The target is a PBS lyase HEAT-like repeat protein from Staphylococcus.

Target sequence: MEIKEVTQTPNPNTMKIVLQLSGDDFKPNTYSKVKDDQPDYINEILKIDGIASIFQAMNFISVDKKSDVVWDDLLPKVTDTLNEI

Starting antibody Fv, numbered sequentially along each chain: VH: EVKLLESGGGLVQPGGSLKLSCAASGFTFSKYWMNWVRQAPGKGLEWIGEISNDGSFINYTPSLKDKFIISRDNAKNTLYLQMIKVRSEDTALYYCVRSVRGFFEFDSWGQGTLVTVSA VL: QAVVTQESALTTSPGETVTLTCRSSTGAITEYDPVNWVQEKPDHLFTGLIGGISNRFPGVPARFSGSLIGDKAALTITGAQTEDEAIYFCALFYDRFSVFGGGTKLTVL

Predicted structure:
Amino acid sequence: MEIKEVTQTPNPNTMKIVLQLSGDDFKPNTYSKVKDDQPDYINEILKIDGIASIFQAMNFISVDKKSDVVWDDLLPKVTDTLNEI
Amino acid sequence: EVKLLESGGGLVQPGGSLKLSCAASGFTFSKYWMNWVRQAPGKGLEWIGEISNDGSFINYTPSLKDKFIISRDNAKNTLYLQMIKVRSEDTALYYCVRSVRGFFEFDSWGQGTLVTVSA
Amino acid sequence: QAVVTQESALTTSPGETVTLTCRSSTGAITEYDPVNWVQEKPDHLFTGLIGGISNRFPGVPARFSGSLIGDKAALTITGAQTEDEAIYFCALFYDRFSVFGGGTKLTVL
Repeated sequence: MEIKEVTQTPNPNTMKIVLQLSGDDFKPNTYSKVKDDQPDYINEILKIDGIASIFQAMNFISVDKKSDVVWDDLLPKVTDTLNEI
Repeated sequence: EVKLLESGGGLVQPGGSLKLSCAASGFTFSKYWMNWVRQAPGKGLEWIGEISNDGSFINYTPSLKDKFIISRDNAKNTLYLQMIKVRSEDTALYYCVRSVRGFFEFDSWGQGTLVTVSA
Repeated sequence: QAVVTQESALTTSPGETVTLTCRSSTGAITEYDPVNWVQEKPDHLFTGLIGGISNRFPGVPARFSGSLIGDKAALTITGAQTEDEAIYFCALFYDRFSVFGGGTKLTVL
């Protein structure tokens, strides 16, 4: 899965990741748990320890971490996961 | 012609509540995301929040999350803003705003309704 | 909190080209960031101009154009007219909410 951009947001617990997504992905969705009826890339990120939730809209996702973890170790795990899909 | 007409503003005491309405016409209301934006006297614009076309998704500026409830009635072509436990800093013009392309792209604005919070 | 910064005021003359800018406190504005430009005329008459960085809404005069200049979003008025005297706001969409800039007062003399 191609990553176009990774940027900080006003919330230090949230990173924005711009992806190459289809038109159906413009509709906003929020994901907080692994489920069979949601996209595989969403479930794979949610399996990463320290991830709290994902907001998806347009061609991007906003990935929320738990407040007691830091992005230094966590962000590479997220981006490596997306690159392998 | 797109028309958005806000109403329900007026004088309210601190700690009170108020419900604003926005009557929409000239477009298929149920196909568009809607927003509330406010402007305090002598200040810039503050985005309050948005509601999806079918009402299933609602989102707010984080600091305003517990102060407002956005709702809509697509059968009545009406957007609502419920204000809760108002404070003096909530004195502002409140604007109804239409989004195109789902959300964010604010093309059409109402004239605003004034809310004054005064003891 | 995110801060969206605009020039507080600019002055131009009829027929001149003027460029207003919009900067994000969180980093560069890129082609992947939605940008919205809105015009406020007296008395509190708001009209959307530009969405998605450069897309004029229907009915917006062609003299208004949106672009990126370096790490900022820009609104350019090519051939300013006296009726373009107004306050111009940009809005940025962050992870799930919108933030307006402070607005630029444009004077056309």

All structures here are computer models, and every effect on binding is predicted from them rather than measured.

## Step 1: VL 32 and 96

Is the VL Y32M + VL R96D variant likely to gain or lose affinity? It is predicted to lose a great deal.

In the starting design, VL Y32 in CDR-L1 lies against target K4, E5 and V18. VL R96 in CDR-L3 rests on target F55 and forms a salt bridge with target D64. The variant has no reliable pose, but aspartate would plausibly repel D64, and methionine lacks tyrosine's flat ring.

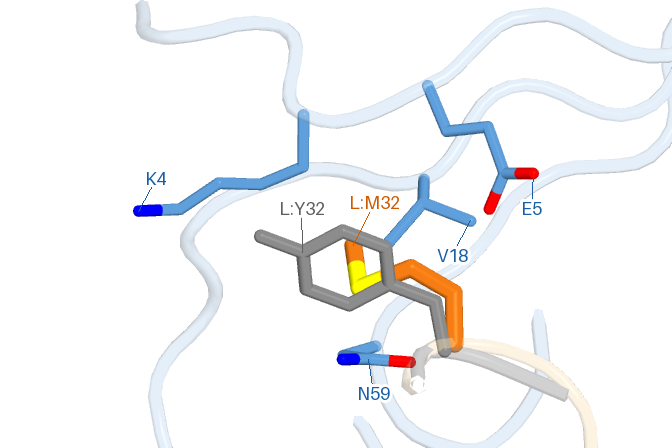
VL Y32M overlaid on the earlier pose near target K4, E5 and V18, with the old side chain gray, the new one orange and the target's residues blue. Throughout, dashed lines are the polar contacts of just the one model drawn; the discussion ignores those that don't recur across predictions.

## Step 2: Serine and threonine

Is VL Y32S + VL R96T expected to increase affinity? No, a large decrease is expected.

The model cannot settle on a binding position. Threonine avoids putting a negative charge beside target D64, so repulsion cannot explain this loss. Giving up the salt bridge, the ring's packing or both may be enough.

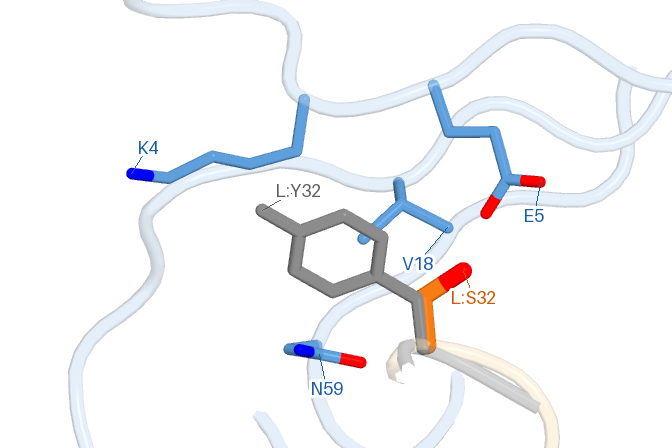
VL Y32S overlaid on the earlier pose, with target K4, E5 and V18.

## Step 3: Serine and methionine

What is the net effect of VL Y32S + VL R96M? A large predicted loss in binding.

Methionine could mimic arginine's long stem against target F55, but it has no charge for target D64. No convincing complex emerges. Since VL Y32 changes too, the cost of losing arginine alone is unknown.

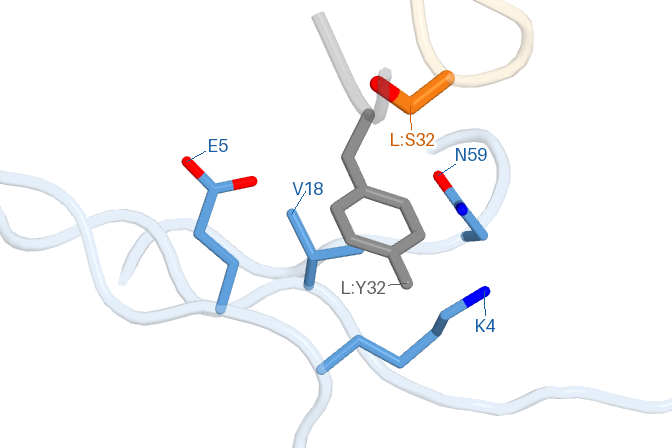
VL Y32S beside target K4, E5 and V18.

## Step 4: Within CDR-L1

Would VL T30A + VL Y32W hurt the binder's grip? Yes, it is predicted to weaken it severely.

VL T30 touches target E5 and hydrogen-bonds to it, which alanine's side chain cannot do. Tryptophan keeps VL 32 aromatic but may be too bulky there. The pose becomes uncertain even with VL R96 intact, suggesting that this CDR-L1 patch matters in its own right.

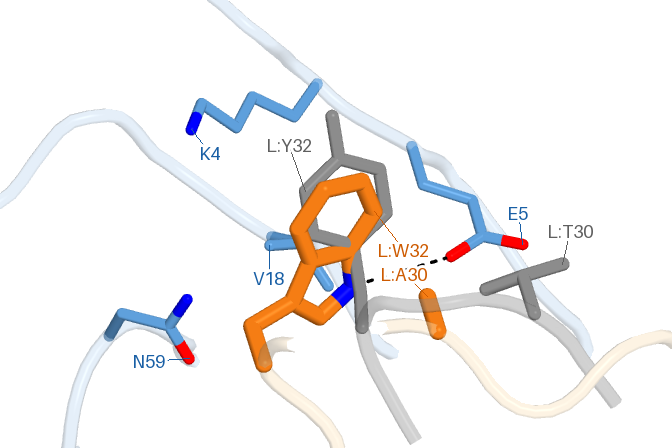
VL T30A + VL Y32W near target K4, E5 and V18.

## Step 5: Neighbours in CDR-L3

Is the VL D95S + VL R96N variant predicted to gain or lose affinity? A sharp loss is predicted.

VL D95 sits against target T9, T14 and S62, next to the arginine that pairs with target D64. Both replacements are polar, but neither is charged, and asparagine has much less reach than arginine. Those differences may explain why no dependable pose is found.

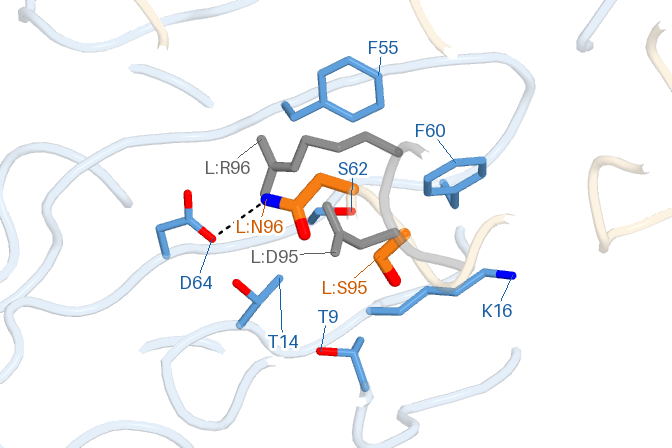
VL D95S + VL R96N with target T9, T14, F55, S62 and D64.

## Step 6: Both CDR3 loops

Should VH F103Y + VL D95N increase affinity? No, the prediction is a steep decrease.

VH F103 in CDR-H3 meets target A57 and M58, a nonpolar spot where an added hydroxyl might lack a partner. Asparagine keeps the shape of VL D95 but removes its charge. Both swaps look mild, yet the model cannot place the variant with confidence, and either could be responsible.

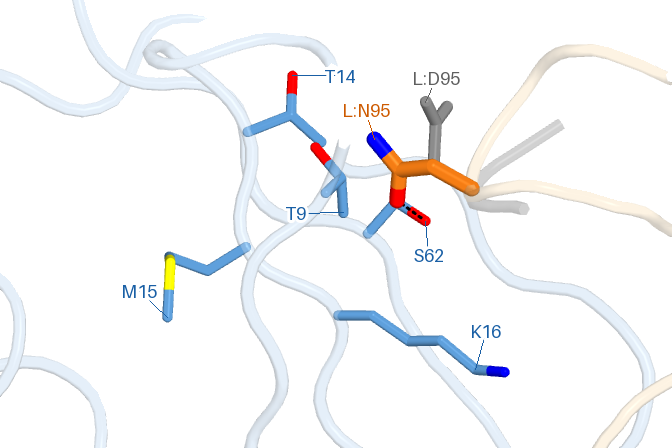
VL D95N beside target T9, T14 and S62.

## Step 7: VH 103 and VL 94

What does VH F103L + VL Y94V do to binding overall? It gives a predicted net gain.

Leucine at VH 103 keeps target M58 and trades A57 for P28. Valine at VL 94 still touches target P10, as tyrosine did. Nearby, VL F93 reaches target M58, while VL D95 exchanges its packing on target T14 and S62 for a hydrogen bond to S62. VL A2 loses touch with target P10.

Smaller hydrophobic side chains may let the loops settle more comfortably. Both swaps enter the working design.

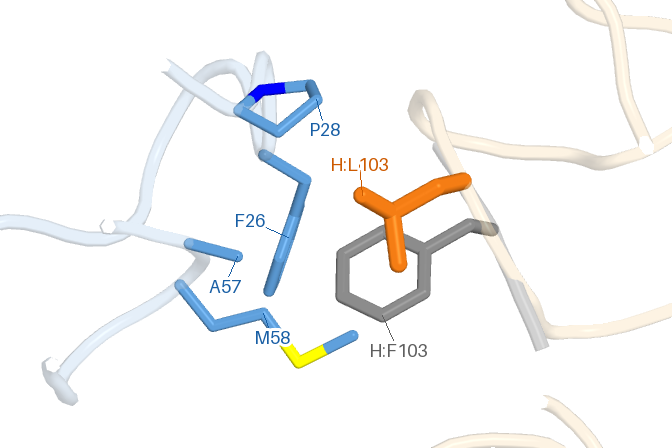
VH F103L among target F26, P28, A57 and M58.

## Step 8: Within CDR-H2

Would VH D54Y + VH S56T weaken the grip? Yes, and by a wide predicted margin.

VH D54 only grazes target K27, and VH S56 has no consistent contact, so the existing contacts hardly explain the loss of a credible pose. Tyrosine might crowd the loop or remove a useful attraction to the lysine.

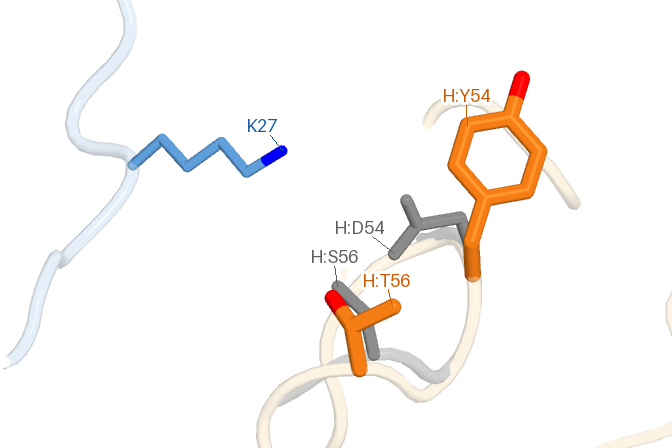
VH D54Y + VH S56T overlaid on the earlier pose near target K27.

## Step 9: Leucines in CDR-L3

Is the VL F93L + VL D95L variant likely to gain or lose affinity? A large loss is expected.

VL F93 nestles against target M58 and F60, while VL D95 touches target T9 and hydrogen-bonds to S62. Leucine offers less surface than the ring and cannot make the aspartate's hydrogen bond. The binding position is unresolved, so these remain plausible causes only.

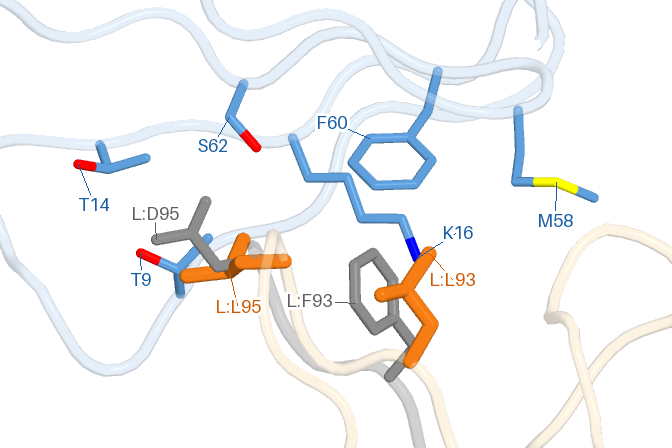
VL F93L + VL D95L with target T9, M58, F60 and S62.

## Step 10: VH 33 and 57

Is VH W33L + VH F57V expected to increase affinity? Yes, an increase is expected.

Leucine at VH 33 in CDR-H1 keeps tryptophan's contact with target P28 and gives up K27. Valine at VH 57 in CDR-H2 retains target P28 and F55 and adds N29. Elsewhere, VH S52 meets target P28, VH L103 reaches A57 and VL F93 reaches F55, though VL T30 stops packing against E5.

Trimming the rings may let this target loop sit closer. The pair joins the working design, with the credit shared.

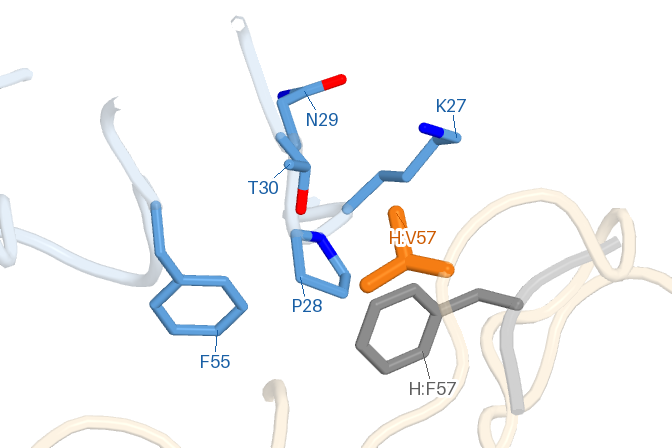
VH F57V beside target P28, N29 and F55.

## Step 11: VH 33 and 53

What is the net effect of VH L33E + VH N53I? Binding is predicted to fall heavily.

Glutamate puts a charge where leucine covers target P28, probably a poor match for proline's nonpolar ring. VH N53 only brushes target K27, though isoleucine could disturb the shape of CDR-H2. The model offers no trustworthy pose to distinguish these explanations.

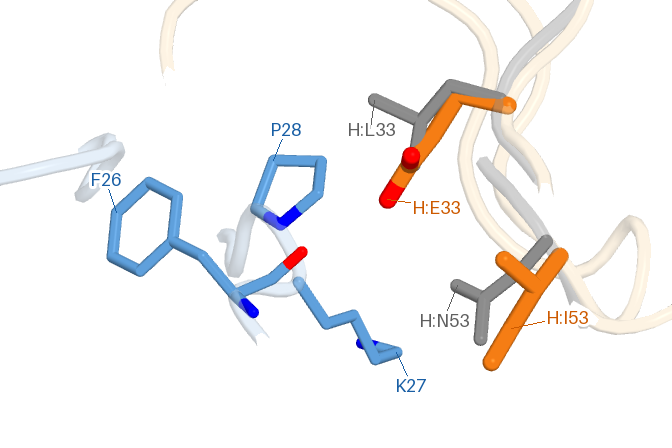
VH L33E + VH N53I overlaid on the earlier pose, with target F26, K27 and P28.

## Step 12: Around target P28

Would VH L33W + VH V57T hurt the grip? Yes, the modelled binding is far weaker.

Both positions touch target P28, and VH V57 also meets target N29 and F55. Threonine has valine's shape but replaces a methyl with a hydroxyl, which may suit this patch poorly. Tryptophan allowed a defined pose in the starting design, so its bulk alone is unlikely to explain why this variant lacks one.

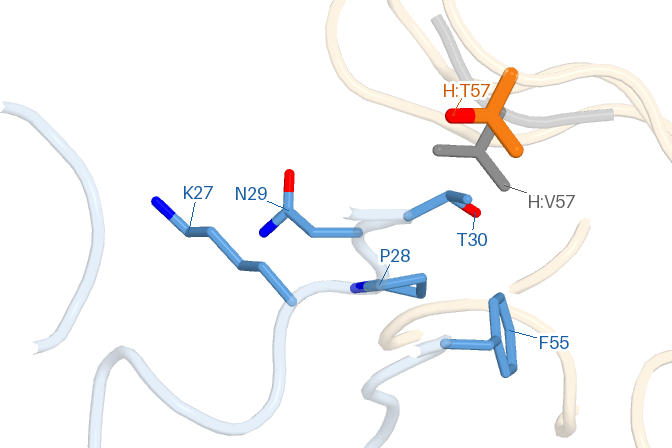
VH V57T near target P28, N29 and F55.

## Step 13: Isoleucines in VH

Is the VH L33I + VH N53I variant expected to gain or lose affinity? It is expected to lose a lot.

Isoleucine keeps VH 33 hydrophobic beside target P28, yet the pose is as unresolved as with glutamate in step 11. The shared VH N53I swap could be the cause, or isoleucine's branch near the backbone could fit worse than leucine's.

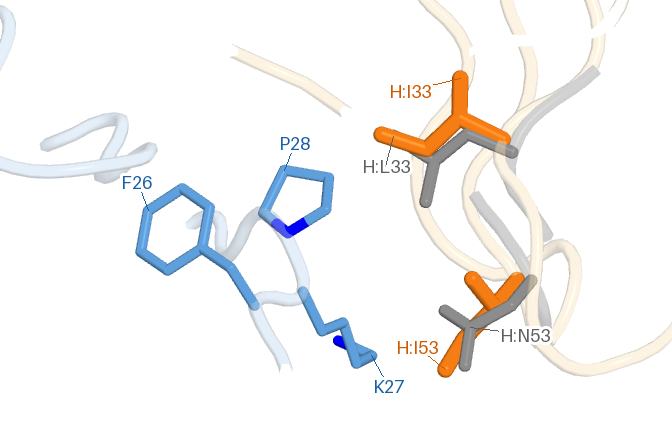
VH L33I + VH N53I overlaid on the earlier pose by target F26, K27 and P28.

## Step 14: VH 103 and VL 93

Should VH L103F + VL F93Y increase affinity? No, little change is expected.

Phenylalanine at VH 103 touches target M58 in place of P28 and A57, and neighbouring VH F104 picks up A57. Tyrosine at VL 93 keeps target F60 but loses F55. This hydrophobic region seems able to redistribute its contacts, and the working design stays as it is.

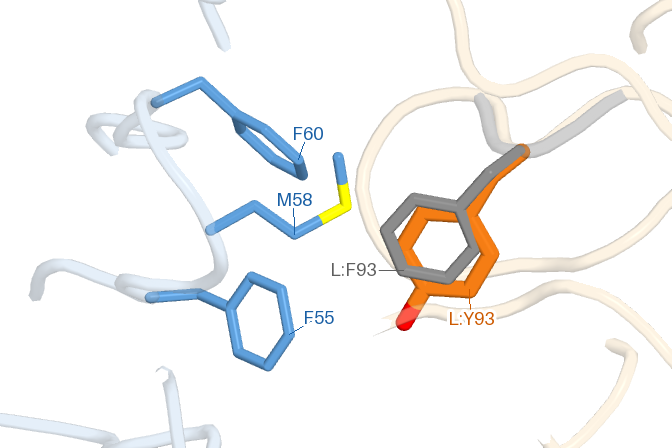
VL F93Y with target F55, M58 and F60.

## Step 15: Position 33 in each chain

What does VH L33I + VL D33P do to binding overall? It brings a large predicted loss.

VL D33 forms a salt bridge with target K16. Proline removes that charge and constrains the CDR-L1 backbone, while isoleucine again alters the shape facing target P28. No stable placement is found, and neither swap can be singled out.

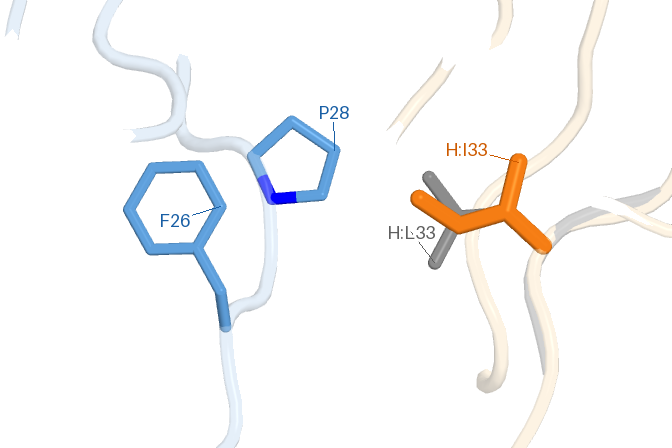
VH L33I overlaid on the earlier pose beside target F26 and P28.

## Step 16: CDR-L1 and CDR-L2

Would VL P34D + VL N55S weaken the grip? Yes, it is predicted to weaken it drastically.

VL P34 rests against target M58, whereas VL N55 has no regular partner. Aspartate would put a charge against methionine and remove proline's rigidity, making it the likelier reason that the pose is lost, though it is not tested alone.

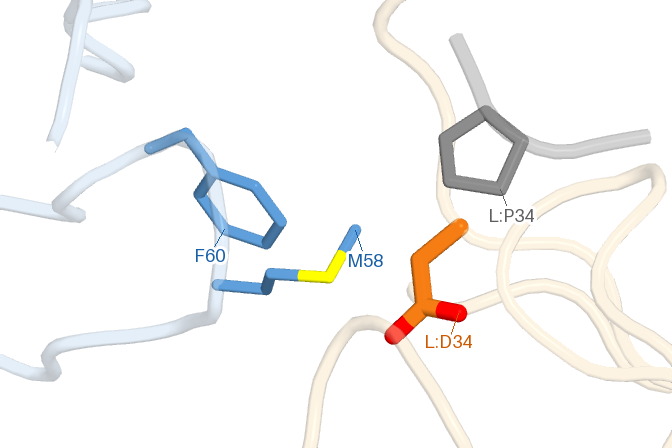
VL P34D near target M58 and F60.

## Step 17: VH 32 and 56

Is the VH Y32A + VH S56T variant likely to gain or lose affinity? It is predicted to gain.

VH 32 makes no lasting target contact before or after. VH S56 by now hydrogen-bonds to target K27, and threonine preserves that bond, while VH L103 loses target A57. The contacts do not explain the gain, which may come from subtle changes in loop shape. Both swaps pass into the working design.

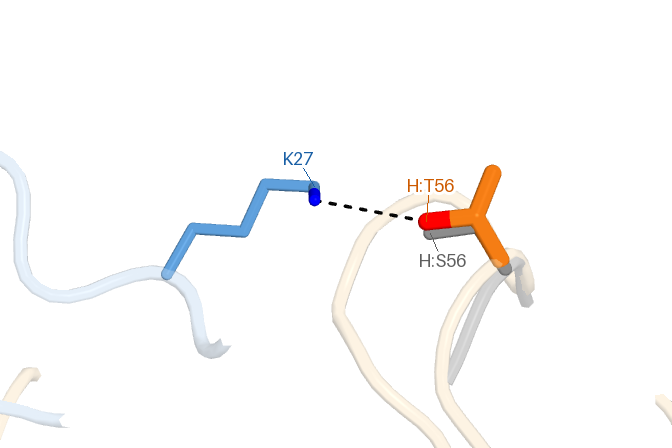
VH S56T beside target K27.

## Step 18: VH 53 and 54

Is VH N53H + VH D54Y expected to increase affinity? No, a large decrease is expected.

VH N53 still only skims target K27, but VH D54 now lies against that lysine and forms a salt bridge with it. Tyrosine cannot supply the charge, and no reliable pose results. VH D54Y also appears in step 8, alongside a threonine that has since proved acceptable, so it is the stronger suspect.

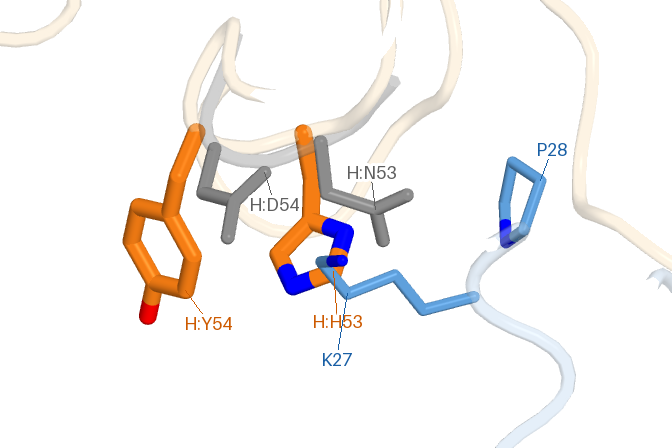
VH N53H + VH D54Y overlaid on the earlier pose, with target K27 and P28.

## What this target wants

The best design comes from step 17 and carries VH Y32A + W33L + S56T + F57V + F103L together with VL Y94V. It is predicted to bind far better than the start, with a confidently modelled interface.

Its sequence: VH: EVKLLESGGGLVQPGGSLKLSCAASGFTFSKALMNWVRQAPGKGLEWIGEISNDGTVINYTPSLKDKFIISRDNAKNTLYLQMIKVRSEDTALYYCVRSVRGLFEFDSWGQGTLVTVSA VL: QAVVTQESALTTSPGETVTLTCRSSTGAITEYDPVNWVQEKPDHLFTGLIGGISNRFPGVPARFSGSLIGDKAALTITGAQTEDEAIYFCALFVDRFSVFGGGTKLTVL

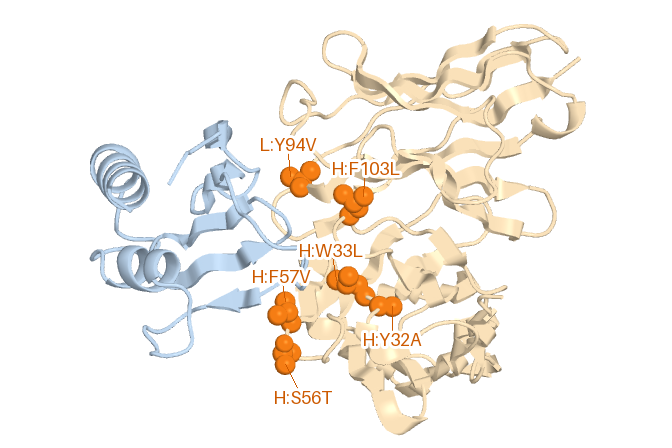
The whole final complex, with the target pale blue, the binder pale orange and the side chains that differ from the start as orange spheres.

The predictions favor matching charges at VL R96 with target D64, VL D33 with target K16, and VH D54 with target K27. They also favor hydrogen-bonding side chains at VL T30 for target E5, VL D95 for target S62, and VH T56 for target K27.

Aromatic rings suit VL Y32, which covers target K4, E5 and V18 and makes a backbone hydrogen bond with K16, and VL F93, which meets target F55, M58 and F60. VL P34 and VH F104 complete the packing around target M58.

Near the target's prolines, the predictions favor compact hydrophobic residues: VH V57 on P28, and VL V94 on P10 alongside VL T26. Leucines at VH 33 and 103 belong to favorable pairs, though neither is among the final model's contacts.

The swaps to avoid are those that remove salt bridges or hydrogen bonds, replace VL Y32, or bring charged or polar groups against target P28 and M58, although tyrosine is tolerated at VL 93. Because every swap comes paired with another, these preferences are firmer for combinations than for single residues.